Editing an antibody Fv against YycF

The target was the bacterial transcriptional regulatory protein YycF, and the binder was an antibody Fv. The structures and outcomes described here are model predictions, and none has been checked by experiment. Residues are numbered sequentially along each chain.

Target: MVKILVAEDERDIRELIAFTLRFAGFEVELAANGAEAVERAPQVRPDLILMDVRMPRMTGYQACAALMQIPEMQSTPVVFLSAKGQESEIQEGLSVGAAQYILKPFAPDELIKQVKQILQQYGKA

Starting design: VH: QVQLLQSGAELVRPGSSVKISCKASGYIFEDFWMHWVKQRPGQGLEWIGQILLFIDNAHYNGNFRDKATLTADKSSSTAYMHLSSLTSEDSAVYFCARPYNRRKGSDYWGQGTLVTVSA VL: DIQMTQSPASLSVSVGETVTITCRASENIRNTLIWYQQKQGKSPQLLVYAASKLADGVPSRFSGSGSGTQYSLKINSLQSEDFGSYYCQHSSYKFSTFGAGTKLEIK

Backbone model:
Amino acid sequence: MVKILVAEDERDIRELIAFTLRFAGFEVELAANGAEAVERAPQVRPDLILMDVRMPRMTGYQACAALMQIPEMQSTPVVFLSAKGQESEIQEGLSVGAAQYILKPFAPDELIKQVKQILQQYGKA
Amino acid sequence: QVQLLQSGAELVRPGSSVKISCKASGYIFEDFWMHWVKQRPGQGLEWIGQILLFIDNAHYNGNFRDKATLTADKSSSTAYMHLSSLTSEDSAVYFCARPYNRRKGSDYWGQGTLVTVSA
Amino acid sequence: DIQMTQSPASLSVSVGETVTITCRASENIRNTLIWYQQKQGKSPQLLVYAASKLADGVPSRFSGSGSGTQYSLKINSLQSEDFGSYYCQHSSYKFSTFGAGTKLEIK
């Protein structure tokens, strides 16, 4: 079963994403911030990480940079969840790794479609 | 250009302590892990531990948990290693290193700091 | 506790020869293996990461291979600048360990 780690600091958004992805048949693990995502990812060993761009203390960019240095994460794509107006953070995040981004707001079907496409692109599906 | 510049050689007595510094430049210090490695004269490499500013605890090789303490200071872009209760077994060159990341196959090492523990 | 057994401990070889250095892990390390070169009196330098990927600027005569518990570094057509010590390393999120090293000397 494909496993996704979701890092999002807003509880309601985090729970909505988890519900949507679980309904589509994914196993979902959650992190409430970037530091938690970095700590949990090597234990969880997800096939994909969804990461909000802006989070307090440790941004999605910083968490992505740290994950790029973790040996267990050598093949795991990091995908940003971004809002309009965050283009500079998106560019910095993309420059650090092989991450893509998904714009918010998104329809549930569109989130599932993009996640499946990225998983296939990285040989995870 | 990335550079790690370590503090100078130390000559210390048994039972004392020493603090080695590793000043980073050429990159955003707080975004990257810093590793520490020991090499005794004529011997191999031994991993001591690692630190990242945004992670609450440093990670240690169990052999060094009661020997080494790793800290970092964002304002000076400097990582530190404190070695306590020194013995002759602690005489070594100590390196700091920023490890490779999966997108770019480059690492960066400090020049090493020689610590000599002598009666 | 993961242990790395590196062999041989030393090699005496001539320029132009081909050399293979091996590392055995006590358990499956899923290609989390790194190779370093260290010249006398210098800091280590990255050669190979993720078992088989060459670091930036490393000559193509170096190659890494292996999986599971068995890994190798191969140096084709040795050059005079290749003499020194070589170390494998298993690295994970919270722990890392080095092999004992291989000293490569001129015959």

The starting design lay across several target helices and nearby loops. Heavy-chain Phe32, Trp33, Pro99 and Asn101 surrounded target Gln69, while heavy-chain Arg102 hydrogen-bonded to the backbone of target Met68, Met73 and Thr76. Heavy-chain Phe54 and Ile55 covered target Ala35, Val38, Met58 and Gln62. Light-chain Tyr93 rested against target Val38, Glu39, Pro42 and Ile70, and hydrogen-bonded to Glu39 and, through its own backbone, Glu72. Each trial edited the parent, meaning the best design so far.

Trial 1, heavy-chain Asp31Asn + Arg103Gly with light-chain Ser91Thr, scored below the parent. Heavy-chain Arg103, in CDR-H3, had hydrogen-bonded to the backbone of target Leu94 and touched Gly97, and glycine kept neither contact. Heavy-chain Asn31 only grazed the target, while light-chain Thr91 settled against target Pro71. Losing the arginine's reach may have mattered, but the edits were not separated.

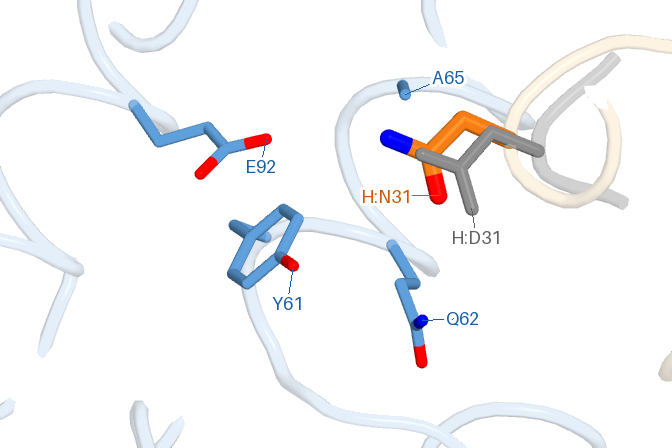
Heavy-chain Asp31Asn, with the old side chain in gray, the new one in orange, and target Tyr61, Gln62, Ala65 and Glu92 in blue. Only one of the repeated predictions is pictured each time, with dashes for its possible hydrogen bonds; the description keeps to bonds found in a majority of the models.

In trial 2, heavy-chain Phe32Asp + Tyr100Arg with light-chain Tyr93Glu greatly reduced predicted binding. The variant had no reliable placement on the target. Charges had replaced aromatic residues that contacted target Gln69, Gln74 and the patch around Glu39, where a glutamate would probably be repelled.

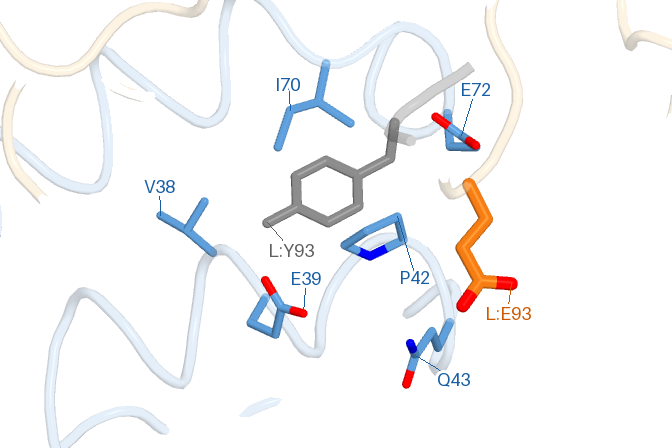
Light-chain Tyr93Glu, overlaid on the parent's pose near target Val38, Glu39, Pro42 and Ile70.

Trial 3 combined heavy-chain Asp31Asn + Arg102Leu with light-chain Ser92Pro + Tyr93His and scored far below the parent. Light-chain His93 kept most of the tyrosine's contacts, and heavy-chain Asn31 gained a hydrogen bond to target Tyr61. Heavy-chain Leu102 still touched target Gln74 but lost the arginine's bonds to the target backbone. That was a plausible cost, since leucine's side chain cannot donate hydrogen bonds, though no single edit could be blamed.

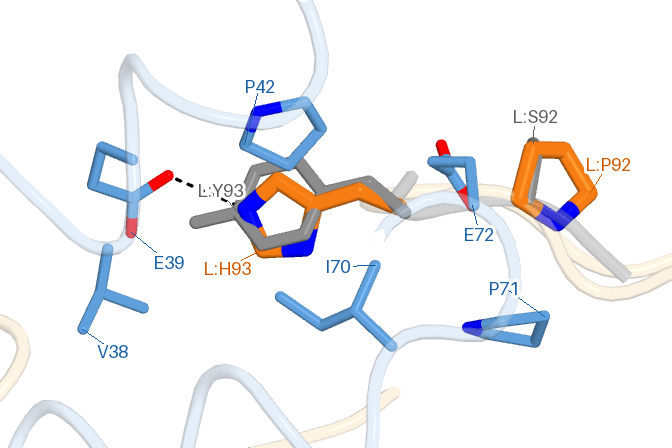
Light-chain Ser92Pro + Tyr93His beside target Glu39, Pro42, Ile70, Pro71 and Glu72.

Trial 4 made light-chain Tyr93Ser alone, and predicted binding fell sharply. No dependable pose emerged. Serine retained a hydroxyl but was probably too short to reach target Glu39 or cover Pro42 and Ile70 from this CDR-L3 position.

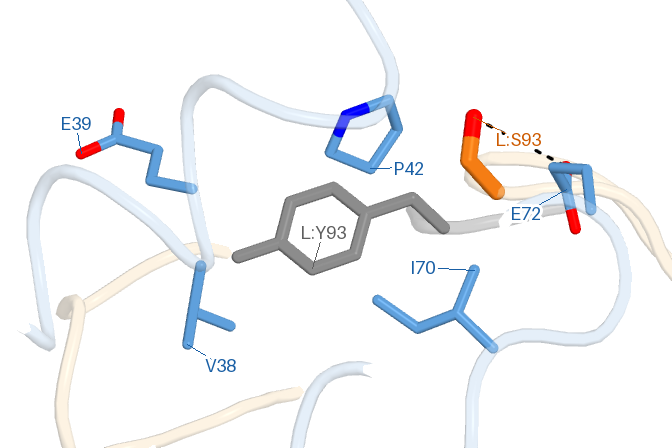
Light-chain Tyr93Ser with target Val38, Glu39, Pro42, Ile70 and Glu72.

Light-chain Tyr93Val, in trial 5, also scored far below the parent. Its placement was uncertain. Valine offered a nonpolar surface, but a much smaller one than the ring, and no side-chain hydrogen bond for target Glu39.

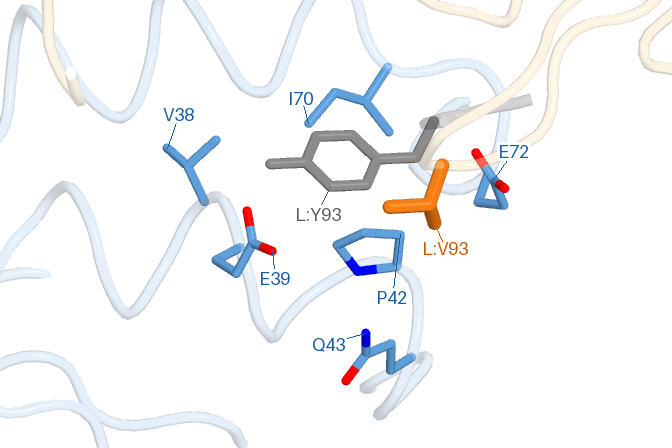
Light-chain Tyr93Val, superimposed on the parent's pose near target Val38, Glu39, Pro42 and Ile70.

Trial 6, heavy-chain Phe54Tyr with light-chain Arg30Ser + Ser91Asp, strongly reduced predicted binding. The edits added a hydroxyl near target Met58, removed a like-charge pairing with target Arg45, and put an acid near target Pro71. Without a credible pose, their effects could not be told apart.

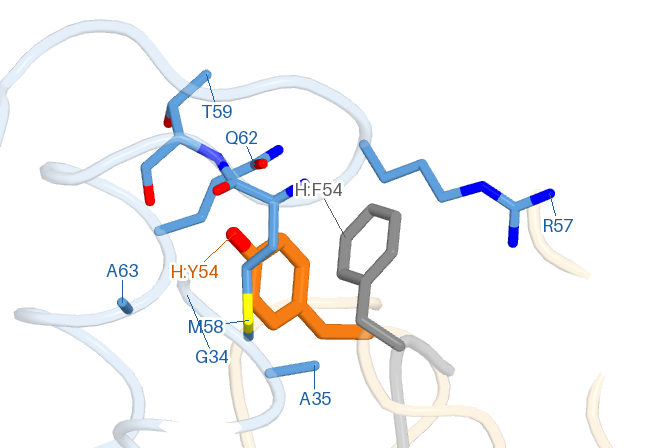
Heavy-chain Phe54Tyr, overlaid on the parent's pose near target Arg57, Met58 and Gln62.

With heavy-chain Pro99Leu, trial 7 scored far below the parent. The proline's backbone had hydrogen-bonded to target Gln69, and the variant could not be placed with confidence. Leucine could in principle make the same bond, so the cause may have been added bulk or a less constrained base for CDR-H3.

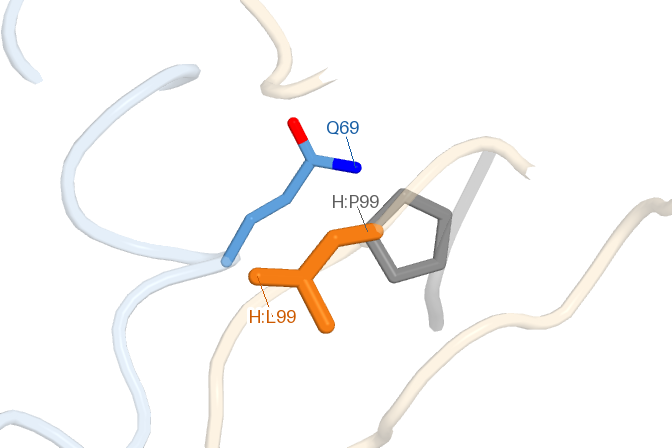
Heavy-chain Pro99Leu, superimposed on the parent's pose beside target Gln69.

Trial 8, heavy-chain Asn57Lys, left predicted binding essentially unchanged. The CDR-H2 asparagine had made no lasting contact, whereas the longer, positive lysine formed a salt bridge with target Glu39. However, heavy-chain Trp33 and Pro99 lost their backbone bonds to target Gln69, perhaps offsetting the gain. The edit was not kept.

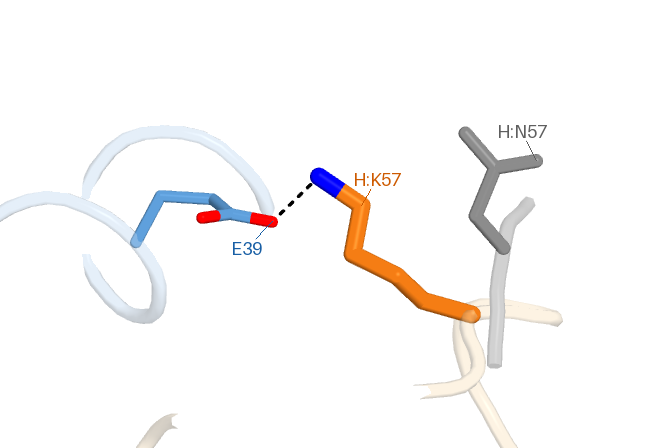
Heavy-chain Asn57Lys beside target Glu39, with the parent overlaid on the new pose.

In trial 9, light-chain Tyr93Asn scored far below the parent. Again there was no trustworthy pose. Asparagine can form hydrogen bonds but, like serine and valine, lacks the length and broad face that tyrosine appeared to need here.

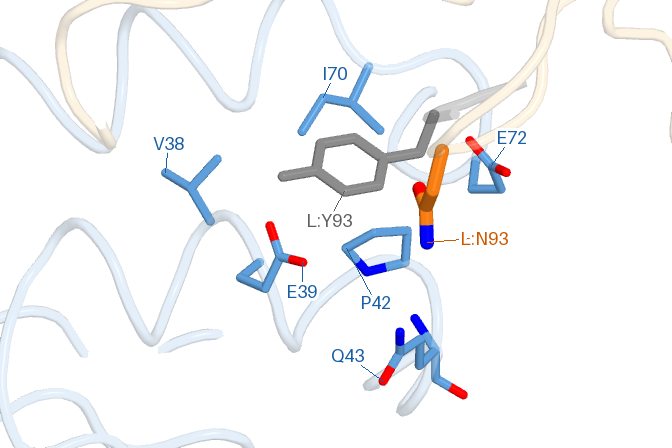
Light-chain Tyr93Asn, overlaid on the parent's pose near target Val38, Glu39, Pro42 and Ile70.

Trial 10 paired heavy-chain Arg102Tyr with light-chain Arg30Trp + Ser92Phe, and predicted binding was greatly reduced. The complex remained poorly defined. The new rings may have crowded the target's surface around Arg45 and Pro71, and tyrosine was unlikely to reproduce the several backbone bonds of heavy-chain Arg102.

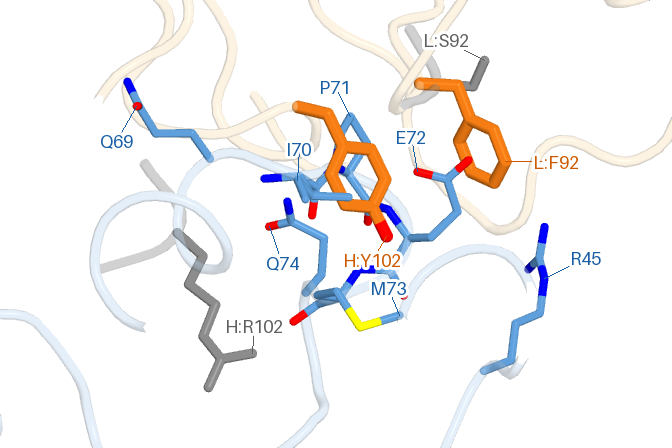
Heavy-chain Arg102Tyr and light-chain Ser92Phe, placed on the parent's pose near target Arg45 and Gln69 through Gln74.

Heavy-chain Phe54Glu + Ile55Phe + Pro99Asp + Arg102Pro, in trial 11, scored far below the parent. No convincing pose was found. Acids had replaced nonpolar residues near target Met58 and Gln69, and heavy-chain Pro102 lacked both a guanidinium group and a backbone NH. Any of these could have contributed.

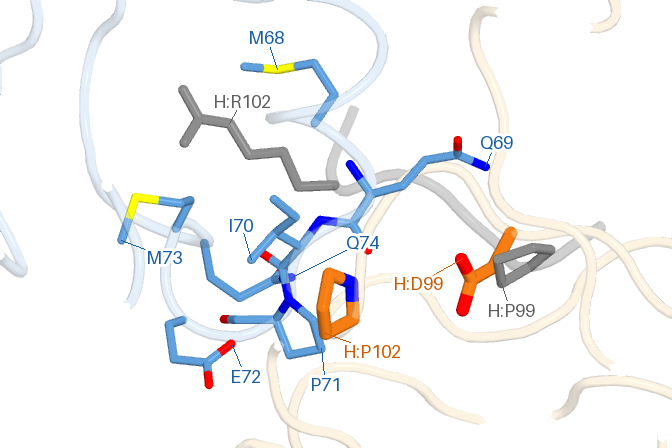
Heavy-chain Pro99Asp + Arg102Pro, superimposed on the parent's pose near target Met68 through Gln74.

Trial 12, heavy-chain Asn101Thr, improved predicted binding. The asparagine had touched target Met68 and Gln69, and threonine kept only Gln69. Nearby, heavy-chain Asp31 gained a backbone bond to Gln69 and heavy-chain Trp33 bonded to the backbone of target Ala66, while some CDR-H3 bonds disappeared. The contacts gave no clear explanation, although the branched threonine may have helped shape the loop. This design became the parent.

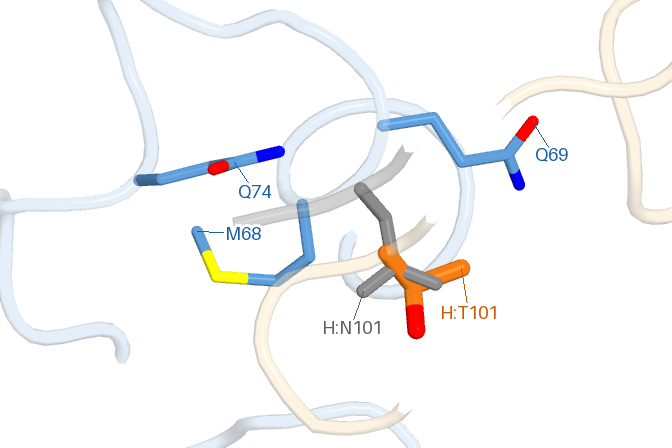
Heavy-chain Asn101Thr beside target Met68, Gln69 and Gln74.

In trial 13, light-chain Phe95Gly scored far below the new parent. Neither residue made sustained contact with the target, and heavy-chain contacts were both gained and lost. The effect was presumably indirect: the ring may have supported CDR-L3 or the pairing of the two chains, which a flexible glycine could not do.

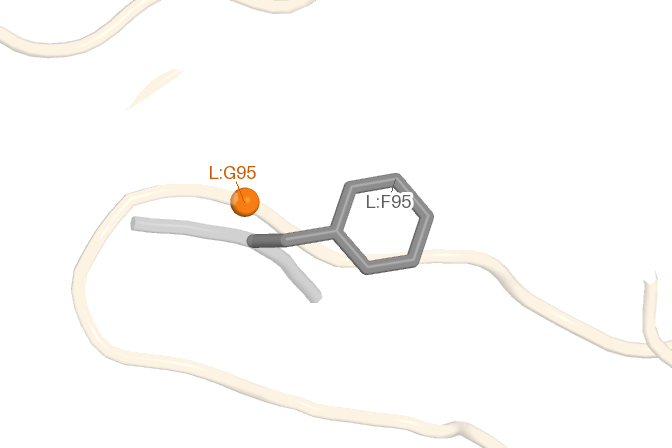
Light-chain Phe95Gly, with no target residue near enough to show.

Trial 14, heavy-chain Trp33Phe + Leu52Trp + Phe54Leu + Asn57Lys, scored above the parent. Heavy-chain Leu52 had only brushed the target, but the larger tryptophan spread over target Ala35, Val38, Met58 and Ala66, a nonpolar patch from which heavy-chain Ile55 withdrew. Heavy-chain Phe33 traded a hydrogen bond to target Ala66 for packing against it, and heavy-chain Leu54 stayed on target Met58 and Gln62. Heavy-chain Lys57 again paired with target Glu39. Better coverage of the patch was a plausible reason, but the gain belonged to the set, and all four edits were carried forward.

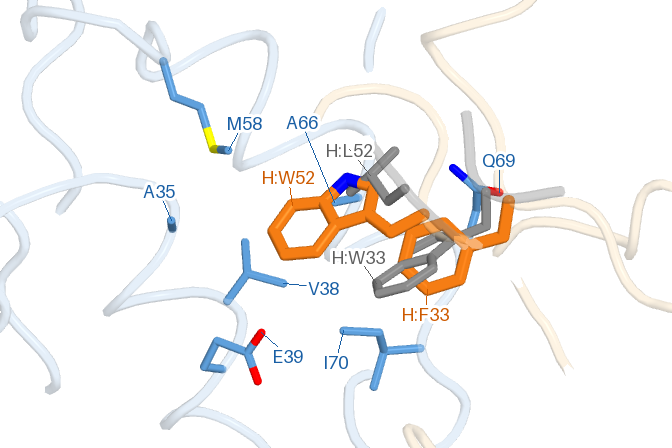
Heavy-chain Trp33Phe + Leu52Trp near target Ala35, Val38, Met58, Ala66 and Gln69.

With heavy-chain Glu30Thr + Leu53Val + Gly105Arg, trial 15 improved predicted binding. None of these positions held a target contact before or after. Elsewhere, light-chain Lys94 gained a salt bridge with target Glu39, and heavy-chain Phe33 pressed against target Gln69. Altered loop shape or a more positive charge might have helped, but the cause was unresolved. These edits joined the parent.

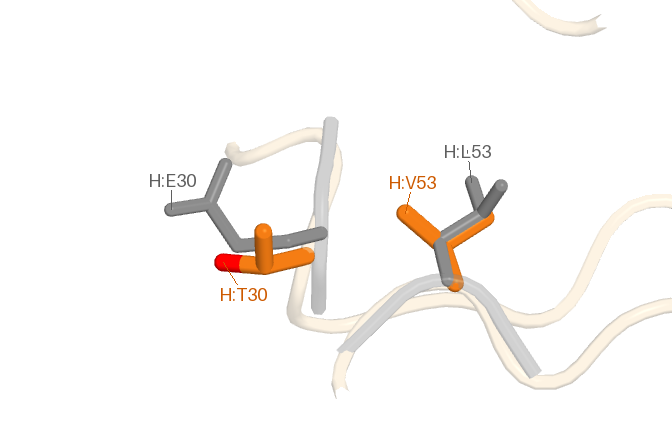
Heavy-chain Glu30Thr + Leu53Val, with no target residue near enough to show.

Trial 16, heavy-chain Phe32His + Phe33Tyr + Thr101Tyr with light-chain Tyr93Arg, scored far below the parent. Yet heavy-chain His32 gained a hydrogen bond to target Gln69, heavy-chain Tyr101 bonded to the backbone of target Val96, and light-chain Arg93 formed a salt bridge with target Glu39. Packing was lost between heavy-chain position 33 and target Ile70, heavy-chain Pro99 and target Gln69, and light-chain Tyr49 and Ala50 and target Gln74. The new polar contacts may not have compensated for a poorer fit.

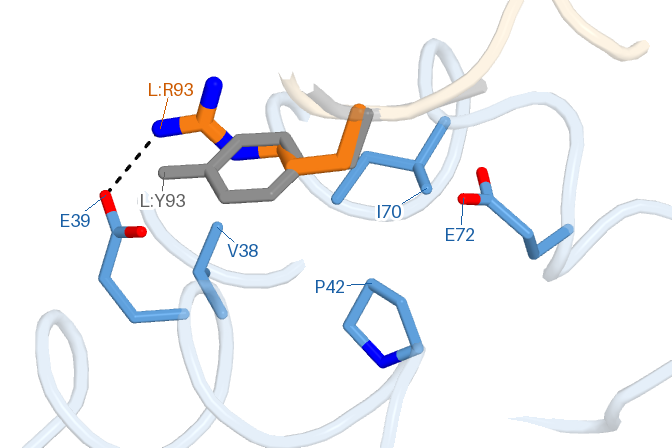
Light-chain Tyr93Arg beside target Val38, Glu39, Pro42, Ile70 and Glu72.

In trial 17, heavy-chain Phe33Met + Leu54Glu + Thr101Tyr with light-chain Tyr49Asn greatly reduced predicted binding. Heavy-chain Met33 lost the ring's packing on target Ala66, Gln69 and Ile70. Heavy-chain Glu54 hydrogen-bonded to target Gln62 but left Met58, and light-chain Asn49 swapped packing on target Gln74 for a hydrogen bond. Heavy-chain Tyr101 again reached target Val96. Giving up nonpolar contact probably hurt, though the edits were not isolated.

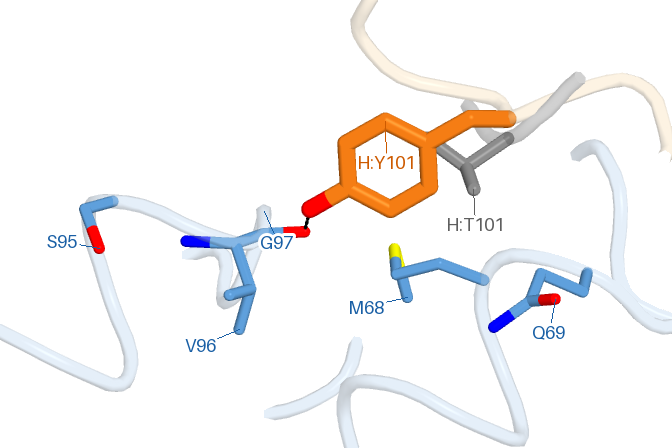
Heavy-chain Thr101Tyr near target Met68, Gln69, Ser95, Val96 and Gly97.

The best design was that of trial 15, which scored far above the start and had a confidently predicted interface. It carried heavy-chain Glu30Thr + Trp33Phe + Leu52Trp + Leu53Val + Phe54Leu + Asn57Lys + Asn101Thr + Gly105Arg, with the light chain unchanged.

Final design: VH: QVQLLQSGAELVRPGSSVKISCKASGYIFTDFFMHWVKQRPGQGLEWIGQIWVLIDKAHYNGNFRDKATLTADKSSSTAYMHLSSLTSEDSAVYFCARPYTRRKRSDYWGQGTLVTVSA VL: DIQMTQSPASLSVSVGETVTITCRASENIRNTLIWYQQKQGKSPQLLVYAASKLADGVPSRFSGSGSGTQYSLKINSLQSEDFGSYYCQHSSYKFSTFGAGTKLEIK

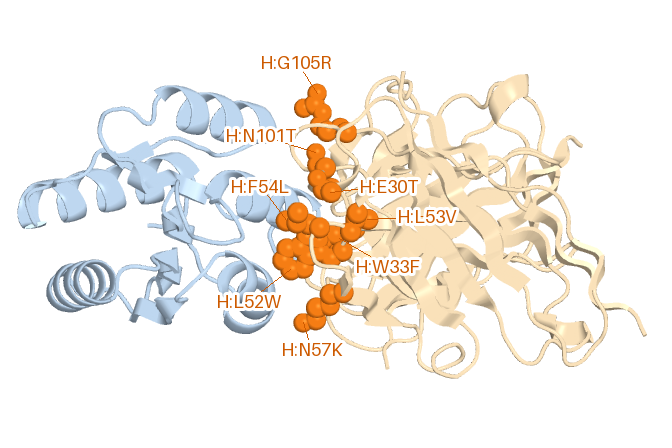
The final complex, with the target in pale blue, the binder in pale orange and side chains that differ from the start as orange spheres.

Against this target, the predictions favored close packing around Gln69, supplied by phenylalanines at heavy-chain 32 and 33, proline at 99 and threonine at 101. They favored tyrosine at light-chain 93, long enough to bond to target Glu39 and broad enough to cover Pro42 and Ile70. On evidence from combined edits only, they also favored tryptophan and leucine at heavy-chain 52 and 54 over the patch around target Met58, and arginines at heavy-chain 102 and 103 to bond to the target backbone. Lysines at heavy-chain 57 and light-chain 94 complemented target Glu39, although adding the former alone brought no predicted gain.

The predictions argued against smaller side chains at light-chain 93, leucine at heavy-chain 99 and glycine at light-chain 95, even though that last position lay outside the direct interface. Combinations that introduced acids at packing positions, or traded nonpolar contact for extra hydrogen bonds, also scored poorly.